# Mutating an antibody Fv against a Variovorax DUF1508 protein

Target, a DUF1508 domain-containing protein from Variovorax: MNFVLLNAPNAQWSWELRSRESNALYARSSESFPQRADALADIERVQRDAPVAHAYDEAGSLLDPNR

Starting Fv: VH: QVQLPESGPRLVKPSETLSLTCSVSGESINSGRYDWTWIRQHPGKGLEWIGNINYFLTTHYSPSLKTRLTISIDTSKNQFYLRLNSATAADTAVYYCARVEYYVEVGGNLNIEMEVWGQGTTVTVSS VL: DIVMTQSPLSLPVTPGEPASISCRSSQSLLSPDGTTWVDWYLQKPGQSPQLLIYLVSNRASGVPDRFSGSGSGTYFTLKISRVEAEDVGVYYCMQSLEVPNTFGQGTKVEIK

A model of the two together, with the target as the first chain:
Amino acid sequence: MNFVLLNAPNAQWSWELRSRESNALYARSSESFPQRADALADIERVQRDAPVAHAYDEAGSLLDPNR
Amino acid sequence: QVQLPESGPRLVKPSETLSLTCSVSGESINSGRYDWTWIRQHPGKGLEWIGNINYFLTTHYSPSLKTRLTISIDTSKNQFYLRLNSATAADTAVYYCARVEYYVEVGGNLNIEMEVWGQGTTVTVSS
Amino acid sequence: DIVMTQSPLSLPVTPGEPASISCRSSQSLLSPDGTTWVDWYLQKPGQSPQLLIYLVSNRASGVPDRFSGSGSGTYFTLKISRVEAEDVGVYYCMQSLEVPNTFGQGTKVEIK
Repeated sequence: MNFVLLNAPNAQWSWELRSRESNALYARSSESFPQRADALADIERVQRDAPVAHAYDEAGSLLDPNR
Repeated sequence: QVQLPESGPRLVKPSETLSLTCSVSGESINSGRYDWTWIRQHPGKGLEWIGNINYFLTTHYSPSLKTRLTISIDTSKNQFYLRLNSATAADTAVYYCARVEYYVEVGGNLNIEMEVWGQGTTVTVSS
Repeated sequence: DIVMTQSPLSLPVTPGEPASISCRSSQSLLSPDGTTWVDWYLQKPGQSPQLLIYLVSNRASGVPDRFSGSGSGTYFTLKISRVEAEDVGVYYCMQSLEVPNTFGQGTKVEIK
């Protein structure tokens, strides 16, 4: 999986997370950012925090795929 | 191929609302990462950027029009819209919609696909 | 608002000859991340504008090699190495660094 950095007019920076093999979209930034560094910082936050994130069902019960 | 026909009333009375539709054909409006943009051209004059609605549904408006302007999108109808309240003769123009693709940075290089424009629709604001 | 000033506003040309159009901005169009936000458009008679050059010097898909862009800071140039009859129309520069995005006044290129 690769992060892909996007740039649009008016200095709008954002990112997508895509499959290396199929180019399928898995995730994207929730907003655009005024600077490239802000989008990179957002990628780094996801890289740091997503592996340890908790998952919940719609009722708010914790999901644990290892249990 | 992708086409962006504009539609709406050709004649608008002063003080009324100018409303236009851009219909997207040949692809789904949410299939890529685009700015959905409105531009106009006054009679015998150059191009004026009006505003857009982006991939994240955030709008950007020309400050001179902002108080009267709404740009919106309906993905289920594959359309986006221009609404300009309190129309005046100064709003007489050809109105274009455009699809502006985001630049993708791969290995430090930026790439762009083709920018797509509608054919334009003339709106006259007159009594 | 950033003002884009084109020169010349009218450019009669002989086919096969080179042409050059300049565009000056009222402030630098370089963003902090090193991107310069200048595009060039051609509006052929009776048609919608079409993108020719993006980000100063990159040709859009399908644009012939005879078109080239250059410049930096506040001064930008579009060149046509050998003008062809199909190149007639009005050329616009545009900045998309800031809202509102703004166009130059246009340069009408026509066969003399």

The site centered on the target's Leu5–Glu16 stretch, which turned around Pro9–Ala11. Heavy-chain CDR-H3 ran alongside target Leu5–Asn7, the light chain cradled the turn, and heavy-chain CDR-H2 covered target Arg28–Ser32. Numbering is sequential along each chain rather than by an antibody scheme.

All structures and binding effects were computed, and none was tested experimentally. Each mutant was built on the current lead, initially the starting Fv.

## The target's turn and neighboring loop

The heavy-chain p.Phe56Leu + p.Tyr102Pro mutant showed essentially unchanged predicted binding and was not kept. Heavy-chain Phe56 had covered target Ser14, Arg28 and Ser30–Ser32, whereas leucine reached only Arg28 and Glu31. Heavy-chain residue 102 moved from target Leu6 and Ala8 to Pro9. Heavy-chain Tyr55 lost its hydrogen bonds, but new ones from heavy-chain Asp35 and Asn54 to target Gln12 may have compensated.

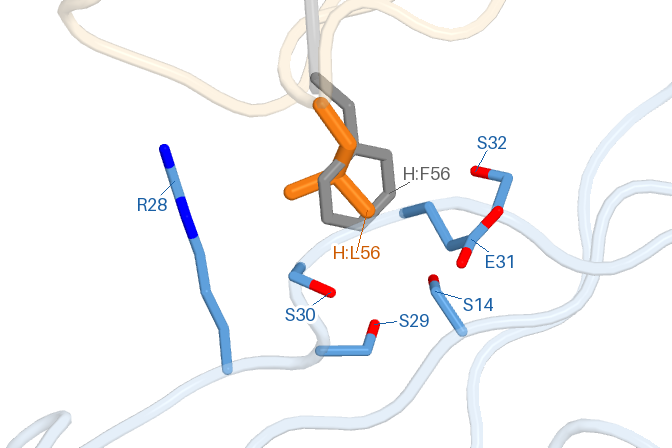
Heavy-chain p.Phe56Leu near target Ser14 and Arg28–Ser32, with the old side chain gray, the new one orange and target residues blue. Here and below, any dashes link polar atoms that lie close in one sampled model; the text follows the consensus of the predictions, so the two can differ.

Against the current lead, heavy-chain p.Tyr102Glu + light-chain p.Trp37Phe + light-chain p.Ser96Arg ranked lower for predicted binding. The original residues had enclosed target Leu6–Asn10, with both light-chain positions resting on Pro9. The mutant could not be placed reliably. A smaller ring and new charges may have suited this largely nonpolar patch poorly, but no single mutation could be blamed.

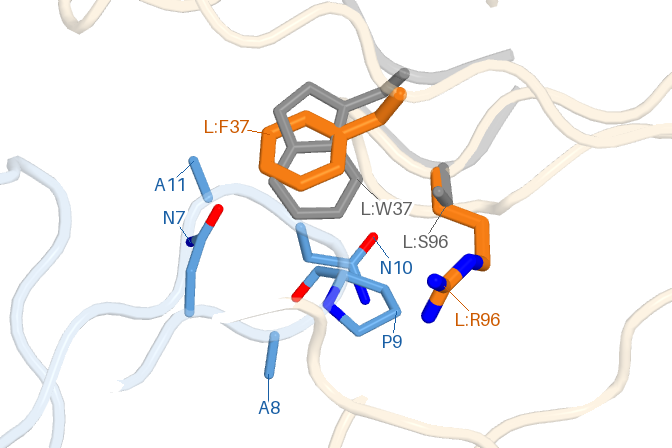
Light-chain p.Trp37Phe + p.Ser96Arg, overlaid on the earlier design's pose beside target Asn7–Ala11.

With light-chain p.Leu97Pro, the Fv was predicted to hold the target less firmly. Leucine had only grazed target Asn10 and Ala11, and the mutant's pose was uncertain. Proline restricts the backbone and lacks an amide hydrogen, so it might have disturbed the adjacent backbone bond between light-chain Ser96 and target Asn10.

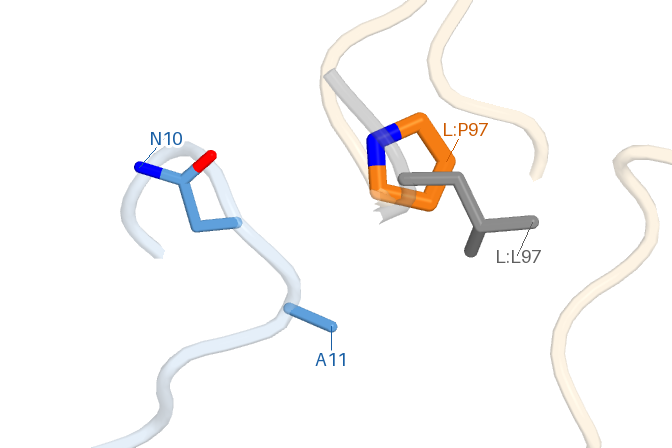
Light-chain p.Leu97Pro beside target Asn10 and Ala11.

The heavy-chain p.Asn54Tyr + p.Val100Ile mutant was expected to associate less readily than the current lead. Heavy-chain Asn54 had brushed target Ser32, and heavy-chain Val100 had rested against target Pro9. Both replacements added bulk, making crowding plausible, though no dependable model showed it.

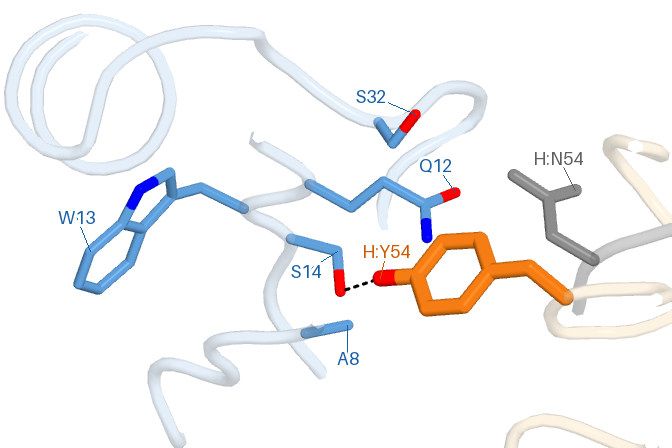
Heavy-chain p.Asn54Tyr among target Ala8, Gln12–Ser14 and Ser32.

## The CDR-H2 surface

Adding heavy-chain p.His60Phe made predicted binding tighter, and this mutant became the current lead. Histidine had made no lasting contact, while phenylalanine lay against target Asn10 and Gln12. Its nonpolar ring probably offered a good surface for their flat amide groups. Nearby, heavy-chain Asn54 gained a hydrogen bond to target Ser32, and heavy-chain Phe56 left target Arg28.

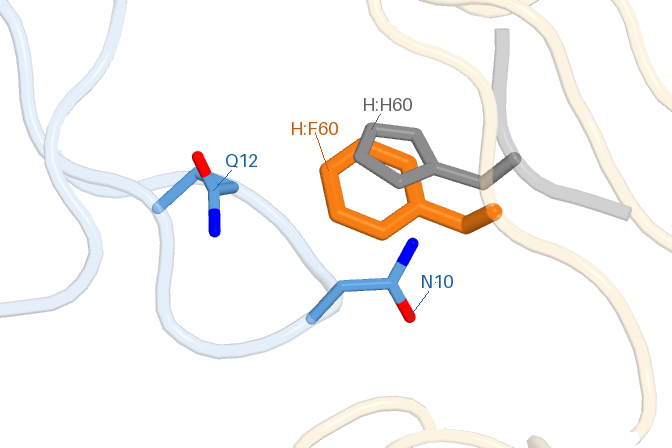
Heavy-chain p.His60Phe beside target Asn10 and Gln12.

Following heavy-chain p.Asn54Leu + p.Phe56Leu, modeled binding was reduced. Leucine at heavy-chain position 54 could not maintain the hydrogen bond to target Ser32. At heavy-chain position 56, it gave up target Ser14 and Ser30 while picking up Arg28. Heavy-chain Phe60 also slipped off target Asn10.

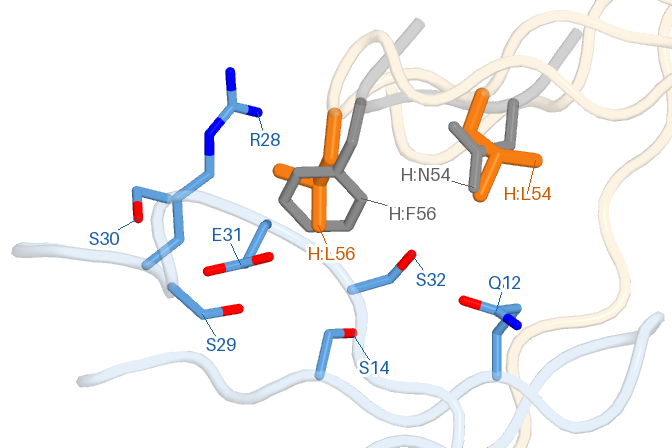
Heavy-chain p.Asn54Leu + p.Phe56Leu near target Gln12, Ser14 and Arg28–Ser32.

The single heavy-chain p.Phe56Leu mutant showed poorer predicted binding. The ring had spanned target Ser14 and Ser30–Ser32, but leucine met only Arg28 and Glu31. This suggested that the patch favored a broad aromatic face, and that other changes had masked the cost in the first mutant.

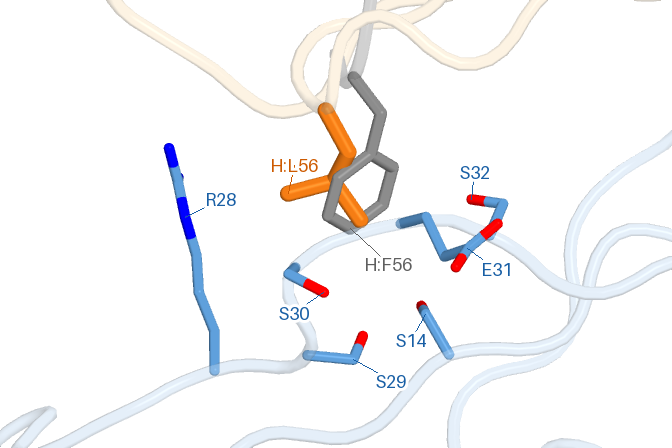
Heavy-chain p.Phe56Leu against target Ser14 and Arg28–Ser32.

## The target's strands and charged face

Compared with the current lead, heavy-chain p.Tyr102Ile + light-chain p.Ser31Asn + light-chain p.Thr35Asn ranked about equally for predicted binding and was set aside. Heavy-chain Tyr102 now sat on target Pro9, and isoleucine preserved that contact. The hydrogen bond to target Asn7 passed from light-chain position 31 to 35, apparently an even trade.

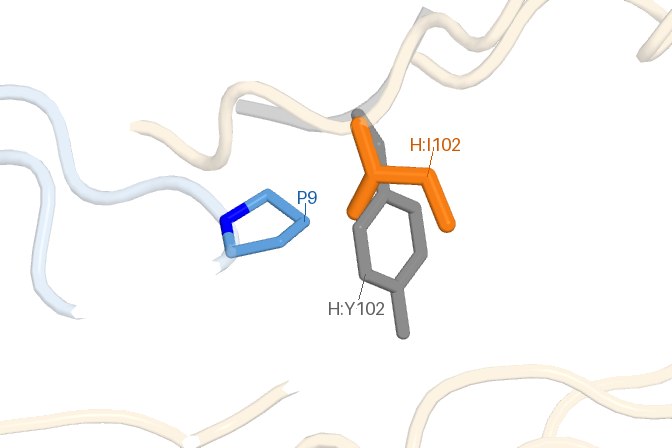
Heavy-chain p.Tyr102Ile beside target Pro9.

With heavy-chain p.Arg33Ser + heavy-chain p.Glu105Gln + light-chain p.Thr35Ser, the modeled Fv held the target about as firmly, leaving the lead unchanged. Heavy-chain residue 33 exchanged its salt bridge to target Glu16 for hydrogen bonds and no longer put a positive charge near target Arg18. Heavy-chain residue 105 lost its salt bridge to that arginine but bonded to the target's Leu5 backbone and touched Trp13. Light-chain residue 35 lost a marginal contact with target Asn7. Reduced repulsion and new hydrogen bonds may have offset the missing salt bridges.

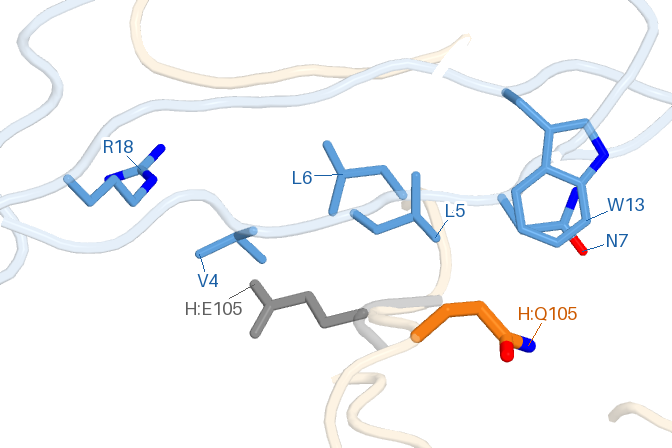
Heavy-chain p.Glu105Gln among target Val4–Asn7, Trp13 and Arg18.

The heavy-chain p.Tyr55Asp mutant was predicted to associate about as readily as the current lead and was not retained. A salt bridge to target Arg28 replaced tyrosine's packing and hydrogen bond there. The attraction perhaps only repaid the lost ring contact and the cost of stripping water from the charges.

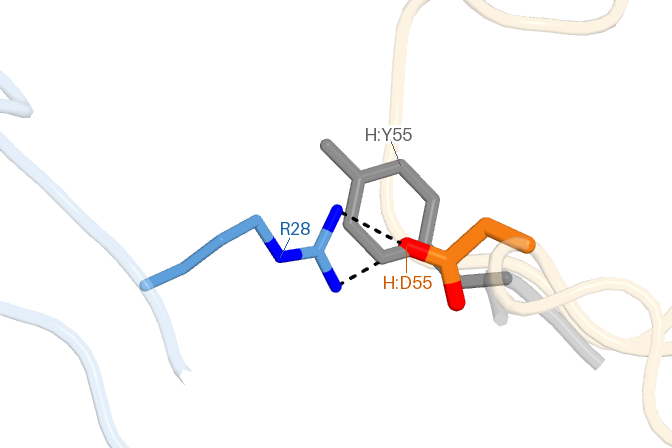
Heavy-chain p.Tyr55Asp beside target Arg28.

## CDR-L3 at the turn

Adding light-chain p.Ser96Ala + p.Leu97Thr + p.Glu98Gln made no appreciable difference to computed binding, so the lead stood. Alanine kept serine's contact with target Pro9 and its backbone bond to Asn10, neither of which needed the hydroxyl. Threonine lost the backbone bond that leucine made to target Ala11 in this lead, and light-chain position 98 stayed peripheral. New heavy-chain hydrogen bonds to target Gln12 may have balanced the loss.

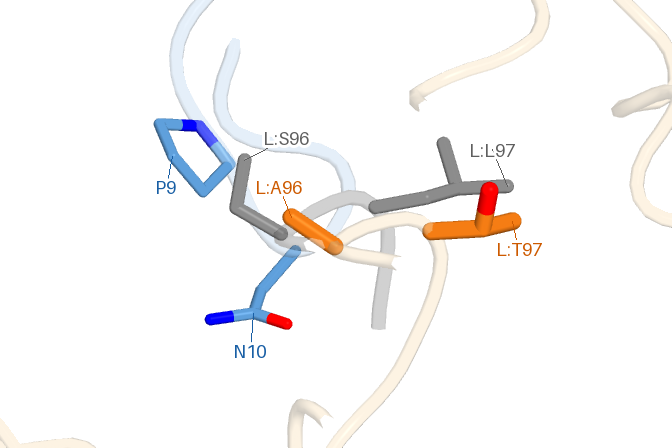
Light-chain p.Ser96Ala + p.Leu97Thr near target Pro9 and Asn10.

## Across the heavy-chain loops

Following heavy-chain p.Tyr102Ile + p.Asn111Asp, predicted binding was enhanced, and both mutations entered the current lead. The contacts did not explain the gain. Isoleucine only skimmed target Asn7–Pro9, where tyrosine had pressed on Pro9, and heavy-chain position 111 had no persistent target contact before or after. Neither mutation was tested alone.

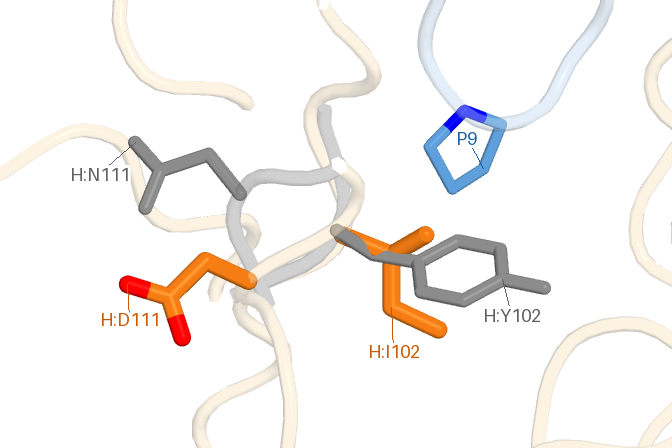
Heavy-chain p.Tyr102Ile + p.Asn111Asp with target Pro9.

The heavy-chain p.Asp35Ser + p.Gly107Asp mutant showed similar predicted binding and was not carried forward. Serine dropped a faint contact with target Pro9, and the new aspartate found no stable partner on the target. Light-chain Ser96 gained packing against target Pro9, while heavy-chain hydrogen bonds to target Asn10 and Ser32 disappeared.

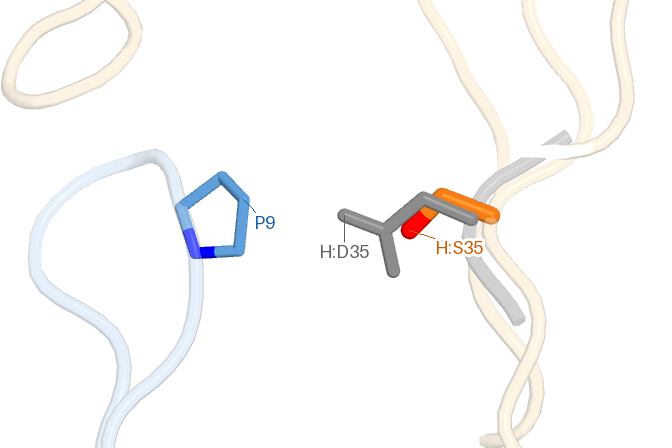
Heavy-chain p.Asp35Ser near target Pro9.

Benchmarked against the current lead, heavy-chain p.Asp35Ser + p.Asn54Asp + p.Met114Glu ranked higher for predicted binding and replaced it. Heavy-chain residue 54 lost its hydrogen bond to target Ser32, and heavy-chain Ser35 and Glu114 made no sustained target contact. Light-chain Ser96 settled on target Pro9, but it had also done so in the preceding mutant, so the contacts gave no clear explanation. Extra negative charge might have complemented the target's arginines, although other acidic mutations had brought no gain.

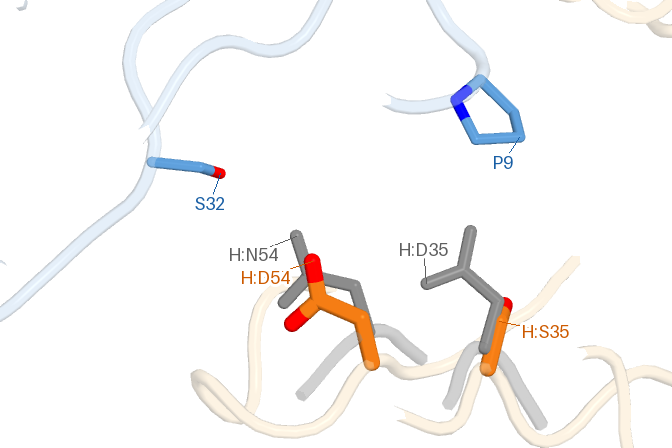
Heavy-chain p.Asp35Ser + p.Asn54Asp with target Pro9 and Ser32.

With heavy-chain p.Phe56Ile + p.Phe60Thr, the Fv was predicted to hold the target far less firmly. Isoleucine kept target Ser30 and Glu31 but lost Ser14 and Ser32, and threonine scarcely reached target Asn10 and Gln12. Farther away, heavy-chain Val104 lost its backbone bond to target Asn7, and heavy-chain Glu105 left target Val4 and Leu6. Removing both rings appeared to loosen the wider interface despite new hydrogen bonds to target Ser32.

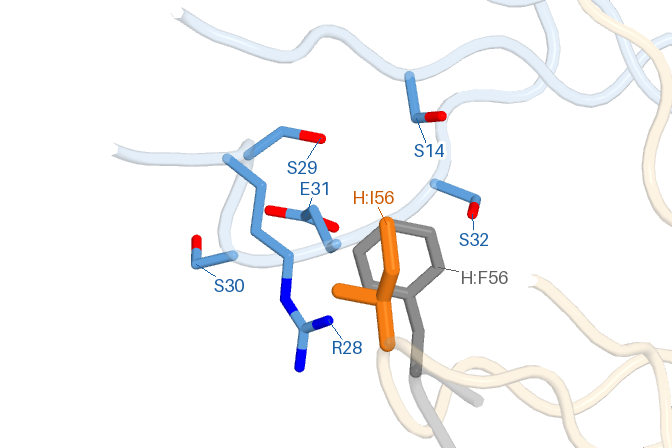
Heavy-chain p.Phe56Ile near target Ser14 and Arg28–Ser32.

## The whole interface

The best design carried heavy-chain p.Asp35Ser + p.Asn54Asp + p.His60Phe + p.Tyr102Ile + p.Asn111Asp + p.Met114Glu and the original light chain. Its predicted binding was far better than that of the starting Fv, and its interface was modeled with moderate confidence.

Final Fv: VH: QVQLPESGPRLVKPSETLSLTCSVSGESINSGRYSWTWIRQHPGKGLEWIGNIDYFLTTFYSPSLKTRLTISIDTSKNQFYLRLNSATAADTAVYYCARVEIYVEVGGNLDIEEEVWGQGTTVTVSS VL: DIVMTQSPLSLPVTPGEPASISCRSSQSLLSPDGTTWVDWYLQKPGQSPQLLIYLVSNRASGVPDRFSGSGSGTYFTLKISRVEAEDVGVYYCMQSLEVPNTFGQGTKVEIK

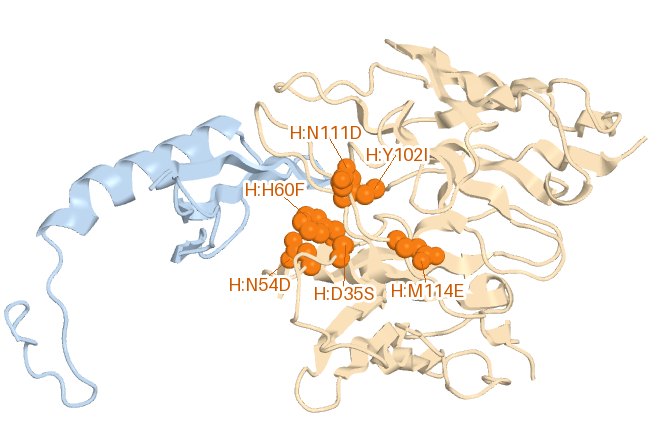
The final complex, with the target pale blue, the Fv pale orange and the mutated side chains as orange spheres.

The predictions favored phenylalanine at heavy-chain position 56, over target Ser14 and Ser30–Ser32, and at heavy-chain position 60, against target Asn10 and Gln12. Single mutations supported both choices. The final model also had light-chain Trp37 covering target Asn7–Pro9, with backbone bonds from heavy-chain Val104 and Val106 to target Asn7 and Leu5, and from light-chain Ser96 and Leu97 to target Asn10 and Ala11.

Heavy-chain positions 33, 55 and 105 tolerated alternative polar side chains, and light-chain position 96 accepted small ones. Heavy-chain Ser35, Ile102 and acidic residues at 54, 111 and 114 were favored only as parts of combinations. The predictions argued against replacing the CDR-H2 phenylalanines with smaller side chains or putting proline at light-chain position 97. More tentatively, they disfavored bulky hydrophobic residues at heavy-chain position 54 and added charge or bulk around target Pro9.